A cysteine lay among the charged side chains of a helix on the target, a DUF5591 domain-containing protein from Euryarchaeota. That helix, its neighbours and the adjoining loops formed the site for a 93-residue minibinder. All structures and shifts in binding described here were computed, and none was checked by measurement.

Target sequence: MLSLEQALKLNPGLNPKLFLPSPEDVLRILEEEPVKSWLEFIANEHVAPKREVLLLVPCTAKKPYDPPRDELHCRLLELEKTYDLYLVSVSEPLALEPREYWDFRWRGHNLIYDAPFFPWIERYGYKWSDEIAEKVWSRLADVAKAWQKRNNHFERVICFATPNSGYRRIVEKMHVDVFVPDFEPDIDVSYEENTDLIYTHPDVWRSLLDALTL

Starting binder: LKNLKERVYSVPLRKSIKELLVEAAAEALEEEVENDEYEILEVFLGSKYLRLALFVVDPDGDESYYYIDVFAKQKGDIVTLTVTVFTVPADNN

Backbone model:
Amino acid sequence: MLSLEQALKLNPGLNPKLFLPSPEDVLRILEEEPVKSWLEFIANEHVAPKREVLLLVPCTAKKPYDPPRDELHCRLLELEKTYDLYLVSVSEPLALEPREYWDFRWRGHNLIYDAPFFPWIERYGYKWSDEIAEKVWSRLADVAKAWQKRNNHFERVICFATPNSGYRRIVEKMHVDVFVPDFEPDIDVSYEENTDLIYTHPDVWRSLLDALTL
Amino acid sequence: LKNLKERVYSVPLRKSIKELLVEAAAEALEEEVENDEYEILEVFLGSKYLRLALFVVDPDGDESYYYIDVFAKQKGDIVTLTVTVFTVPADNN
């Protein structure tokens, strides 16, 4: 899944400029259009609707999320019917992906990306750099922090991301009331490459449901 | 979620984990779509997990997506299987 041809097979709508198989590719793209303008929009312009709970969730490989293509986002959209949630996915390179942009269309831009920002990319011949990843996470965390300063009207903020995930790095400068799960699920390599499978794991999913009932 | 069903049961480890996953998924498939038409959209089989994603059309023509997931947890010579079935109506224009 780590060639442009395979990425286009997974997501026929992929923006070819947003095939970002390494941390260096992501760091570069933060200064290029359309990502640069998107990050400025998130940090400085976007205003979220008023809802009780801000729920920060992982991104997944299949895009767009609207209409849903993966079980995780289908489940999340169903939760929205029960709880007064504002859903925002967290990602490299977009920092935050608010619910209303889950079609990945914004001001004439196609934001559909493929950015497997994990050390396991080395199994496919790409170099993982902790130093570059830290730079990316710090930059995106600044964007998320700025977003929250403009959007601080939620009664609770819940982050649905495993403890060691990059998602937690992106939101680390935000105020978050609850992080779930508080454990890493017992998974294998084929499972860890599929975020949708990680977060539909029964123990992981149950941790989210428990947090929503507090 | 009302459209997410879960069953948990244990069986002896008399077959490989992958064989147990496939059998549990097949049983769930037969139960859930006994008389419906369906198309398999995705099959994923790992060492501890199996997913079937389906597009299902019932006899009345109503369309749905089904996600049948099976998770295995081994403890000694016992395997606990968690089977979830999540259904959502397919959007129509």

The cysteine was the target's Cys74, close to Glu71, Arg75 and Glu78. The binder faced the site mainly with its strands, and each step changed one binder residue in the best design so far.

## Step 1: p.Tyr67Arg

With p.Tyr67Arg, in the binder's fourth strand, predicted binding was much weaker. Tyrosine had rested against the target's Glu71. Arginine formed salt bridges with Glu71 and Asp196 and hydrogen bonds to the backbone of Pro68 and Arg69. Binder Arg51 already paired with both acids, so a second arginine may have crowded them while sacrificing a useful ring. The change was dropped.

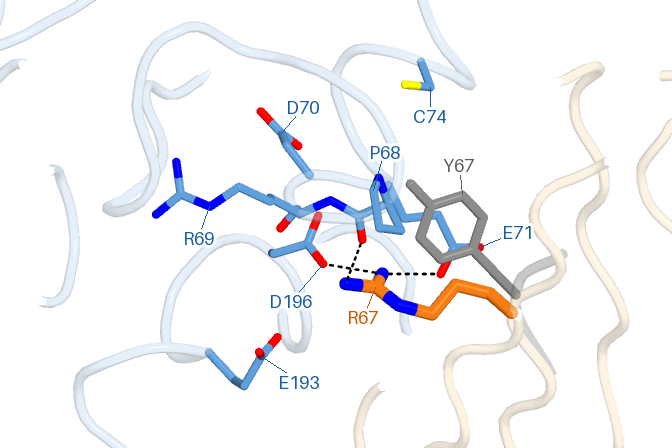
Binder p.Tyr67Arg near target Pro68, Arg69, Glu71 and Asp196, with the old side chain gray, the new one orange and target residues blue. Dashes in these pictures mark polar contacts in a single prediction; a bond that most other predictions lack is treated as absent in the text.

## Step 2: p.Phe86Ile

Predicted affinity fell with p.Phe86Ile, in the fifth strand. Phenylalanine had spanned the target's Glu71, Cys74, Arg75 and Glu78, whereas isoleucine reached only Glu71 and Arg75. A branched side chain probably covered this helix face less well than a flat ring, and Phe86 stayed.

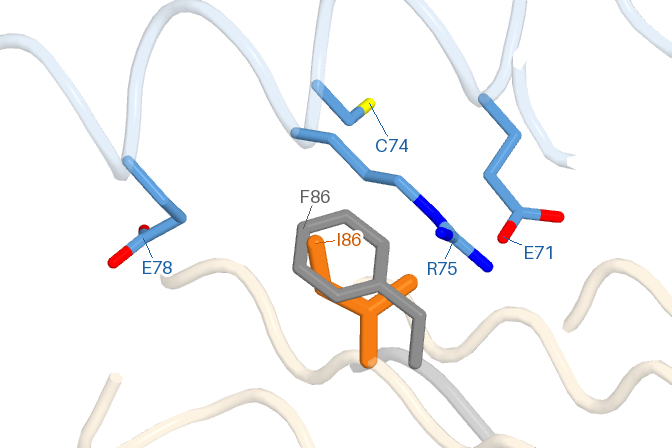
Binder p.Phe86Ile beside target Glu71, Cys74, Arg75 and Glu78.

## Step 3: p.Phe44Leu

The second-strand change p.Phe44Leu left predicted binding about the same and was not kept. Leucine retained phenylalanine's contact with target Leu197 but lost Ser190, suggesting that the ring's extra reach contributed little.

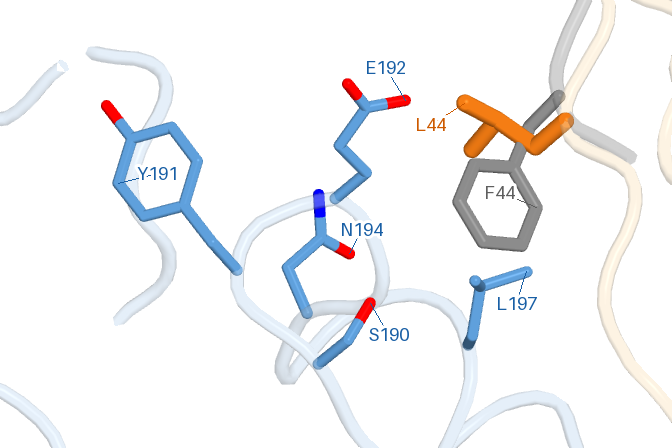
Binder p.Phe44Leu near target Ser190 and Leu197.

## Step 4: p.Lys73Arg

After p.Lys73Arg, in the fourth strand, predicted affinity was essentially unchanged. Lysine had made no lasting contact with the target, while arginine formed a salt bridge with its Asp203. Such pairs often gain little when water competes for both charges, which may have applied here. Lys73 remained.

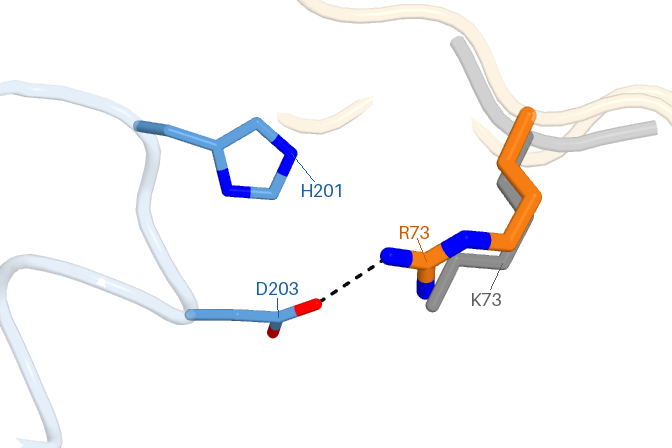
Binder p.Lys73Arg with target His201 and Asp203.

## Step 5: p.Phe71His

Also in the fourth strand, p.Phe71His made little difference to predicted binding. Histidine lay against the target's His201 and Pro202, as phenylalanine had, and added a hydrogen bond to Tyr191. Either ring seemed able to fill the space, and phenylalanine was retained.

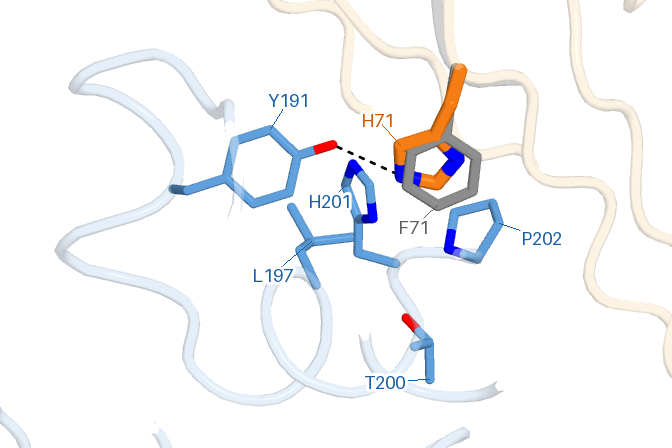
Binder p.Phe71His among target Tyr191, His201 and Pro202.

## Step 6: p.Leu4Ile

Predicted affinity held roughly level with p.Leu4Ile, in the first strand. Isoleucine kept leucine's contact with target Arg75 and reached Trp205, while binder Leu1 lost touch with Arg75. Gain and loss may have cancelled, and the starting binder remained the best design so far.

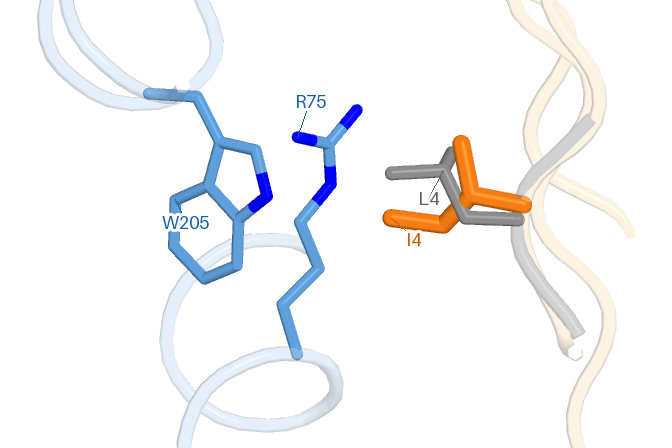
Binder p.Leu4Ile beside target Arg75 and Trp205.

## Step 7: p.Phe44Ala

With p.Phe44Ala, predicted binding was stronger. Where phenylalanine had leaned on the target's Ser190 and Leu197, alanine only grazed Leu197. Binder Asn3 also lost a hydrogen bond to target Glu78, and binder Asp69 a salt bridge to target Arg75. These losses did not explain the gain. Perhaps alanine relieved crowding that the still bulky leucine had not. This became the best design so far.

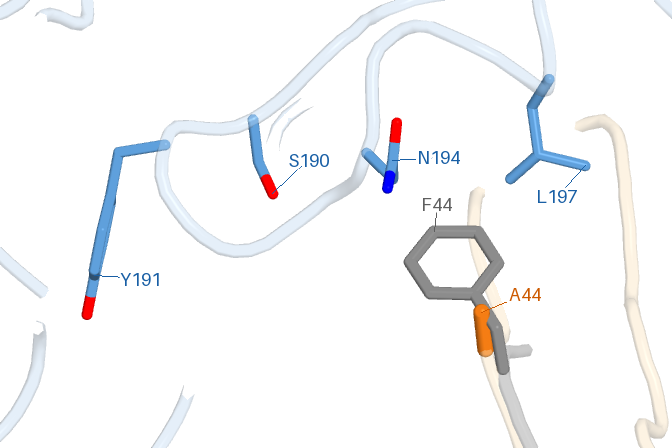
Binder p.Phe44Ala near target Ser190 and Leu197.

## Step 8: p.Asp69Pro

Introducing p.Asp69Pro into the fourth strand lowered predicted affinity. Aspartate had sat near the like-charged target Glu71, and proline replaced that repulsion with a nonpolar contact. However, proline lacks a backbone amide hydrogen and suits strands poorly. Local distortion could explain both the outcome and the loss of binder Arg51's hydrogen bond to target Thr200. The change was discarded.

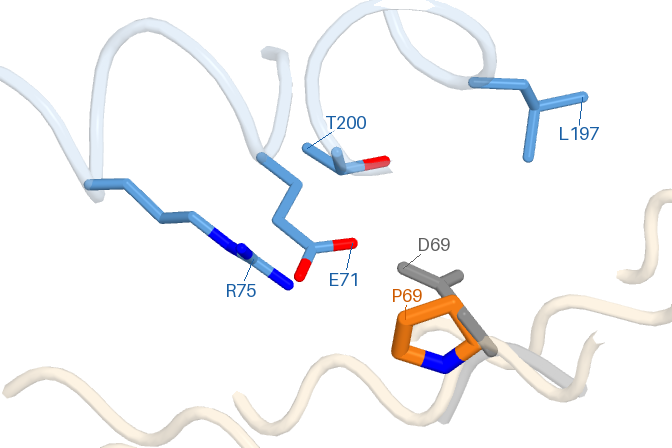
Binder p.Asp69Pro near target Glu71, Arg75 and Thr200.

## Step 9: p.Thr84Val

Predicted binding was weaker with p.Thr84Val, in the fifth strand. Both side chains merely brushed the target's Arg75 and Pro202, and the polar links lost in step 7 returned. The contacts therefore offered no explanation, although threonine's hydroxyl may have suited these polar surroundings better than a methyl group. Thr84 stayed.

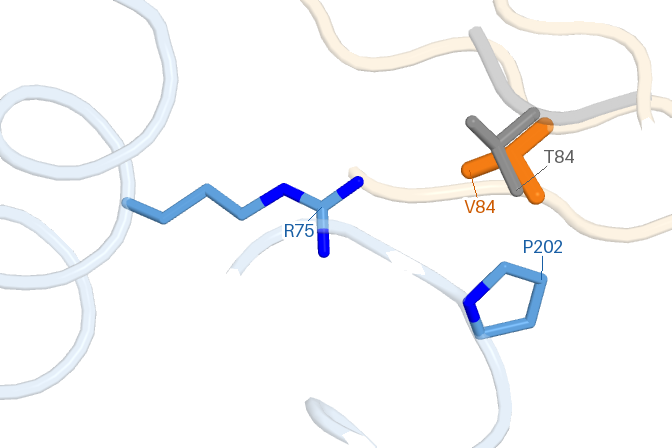
Binder p.Thr84Val with target Arg75 and Pro202.

## Step 10: p.Ser47Gly

In a binder loop, p.Ser47Gly left predicted affinity much as before. Serine had been in marginal contact with target Asp188, and glycine made a backbone hydrogen bond to it. The serine side chain appeared dispensable, but the change was not carried forward.

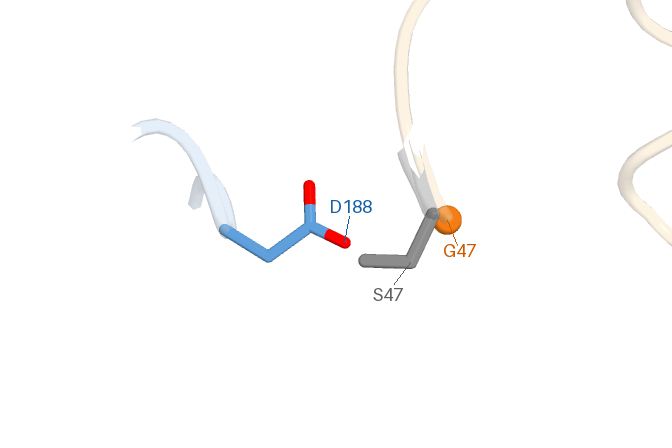
Binder p.Ser47Gly beside target Asp188.

## Step 11: p.Leu4Trp

The change p.Leu4Trp gave lower predicted affinity and was set aside. Like isoleucine, tryptophan kept target Arg75 and added Trp205, while binder Leu1 lost Arg75. This time binder Phe86 also parted from target Glu71, so the bulky indole may have shifted how the strands sat on the helix.

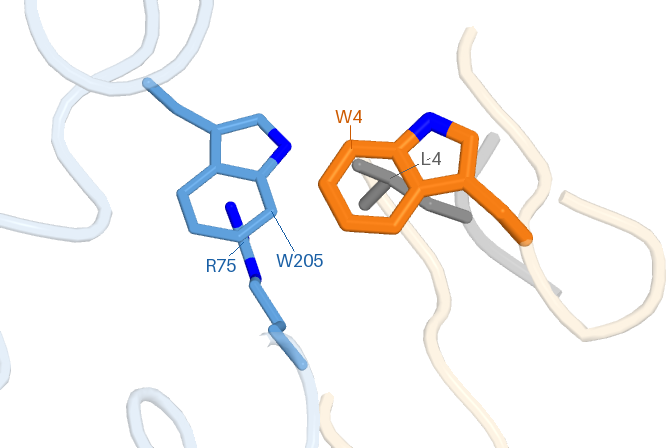
Binder p.Leu4Trp beside target Arg75 and Trp205.

## Step 12: p.Phe86Val

Predicted binding became far weaker with p.Phe86Val. Valine held on to the target's Glu71 and Arg75 but lost Cys74 and Glu78, as isoleucine had. The larger penalty for the smaller residue supported the idea that this position needed breadth. Phe86 was again retained.

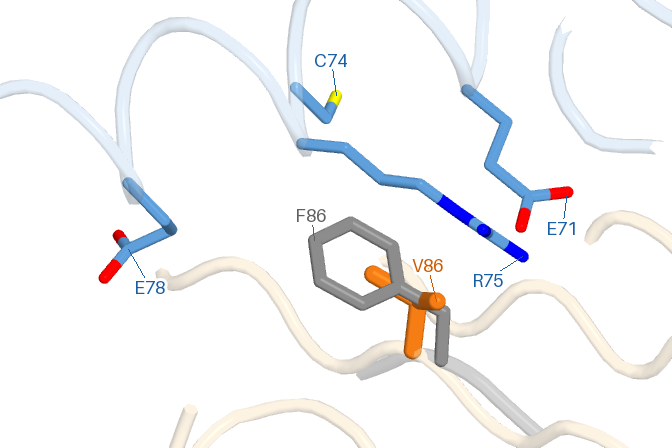
Binder p.Phe86Val facing target Glu71, Cys74, Arg75 and Glu78.

## Step 13: p.Glu42Asp

In the second strand, p.Glu42Asp reduced predicted affinity. Glutamate had formed a salt bridge with target Lys62, but aspartate found no stable partner. It was probably too short to reach one, and was not kept.

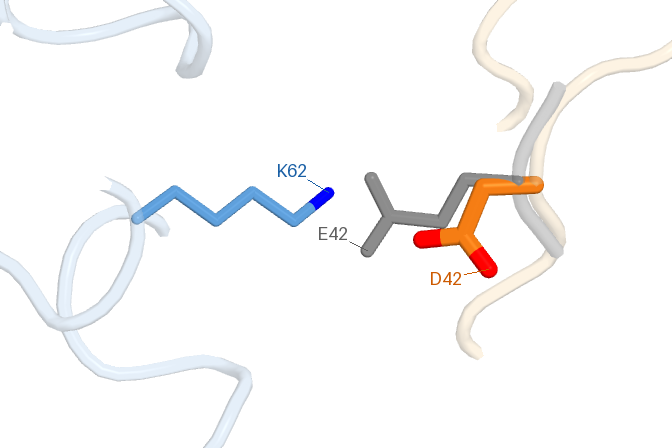
Binder p.Glu42Asp near target Lys62.

## Step 14: p.Glu42Lys

At the same position, p.Glu42Lys raised predicted affinity. Lysine gave up the salt bridge with target Lys62, now a like-charged neighbour, and paired with target Glu193 instead. Binder Ala44 also met Glu193, although binder Phe86 lost Glu71. Reaching a partner seemed to matter here, and the acidic partner was apparently the more favorable. This became the best design so far.

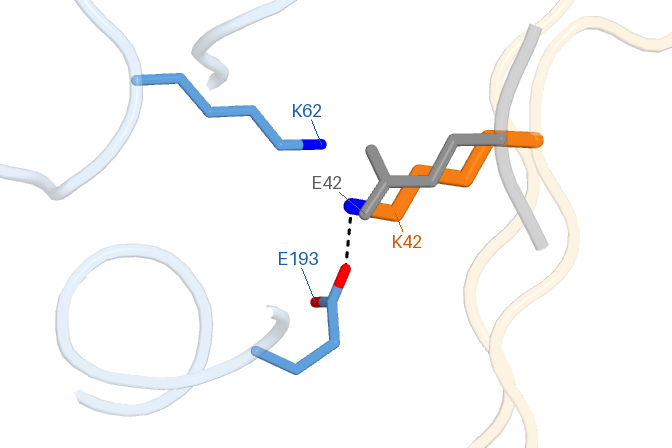
Binder p.Glu42Lys with target Lys62 and Glu193.

## Step 15: p.Asp69Ala

With p.Asp69Ala, predicted binding hardly moved. Alanine made no persistent target contact, removing both aspartate's salt bridge with target Arg75 and its repulsion from Glu71, effects that may have balanced. This suggested that the earlier penalty came from proline itself. Asp69 stayed.

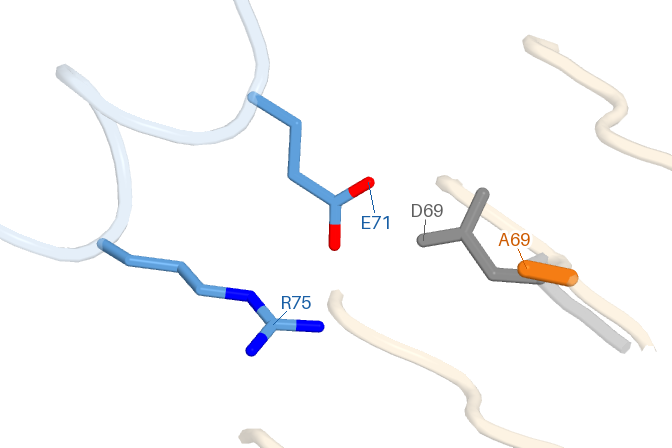
Binder p.Asp69Ala near target Glu71 and Arg75.

## The final design

The best design overall carried p.Glu42Lys/p.Phe44Ala. Its predicted binding was stronger than the starting binder's, and its interface was modelled with confidence.

Final binder: LKNLKERVYSVPLRKSIKELLVEAAAEALEEEVENDEYEILKVALGSKYLRLALFVVDPDGDESYYYIDVFAKQKGDIVTLTVTVFTVPADNN

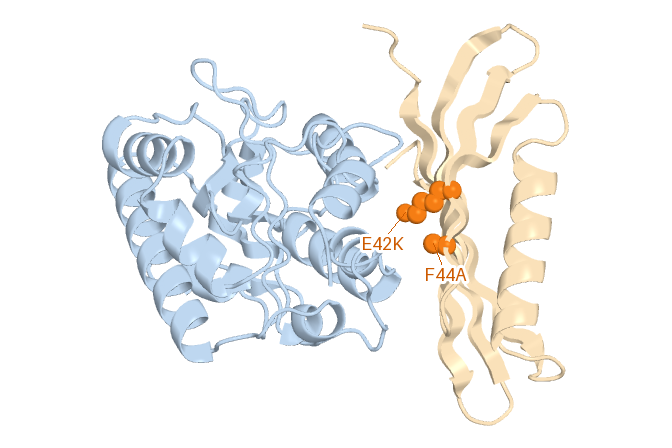
The final complex, with the target pale blue, the binder pale orange and side chains differing from the start as orange spheres.

The predictions favored aromatic rings against the target's Glu71–Glu78 stretch: binder Phe86 over Cys74, Arg75 and Glu78, and binder Tyr67 beside Glu71. Near target Glu193, they favored a long, positive side chain at binder position 42 and a small one at 44. Binder position 4 accepted a medium aliphatic residue against target Arg75, position 71 took either ring tested against target His201 and Pro202, and position 84 preferred threonine to valine.

Binder Arg51 bridged the target's Glu71, Glu193 and Asp196, while binder Glu6 and Lys48 paired with target Arg206 and Asp186, respectively, though none of these binder residues was varied. The predictions disfavored smaller branched residues at binder position 86, arginine at 67, tryptophan at 4, aspartate at 42 and proline at 69. An added salt bridge or hydrogen bond did not by itself ensure higher predicted affinity.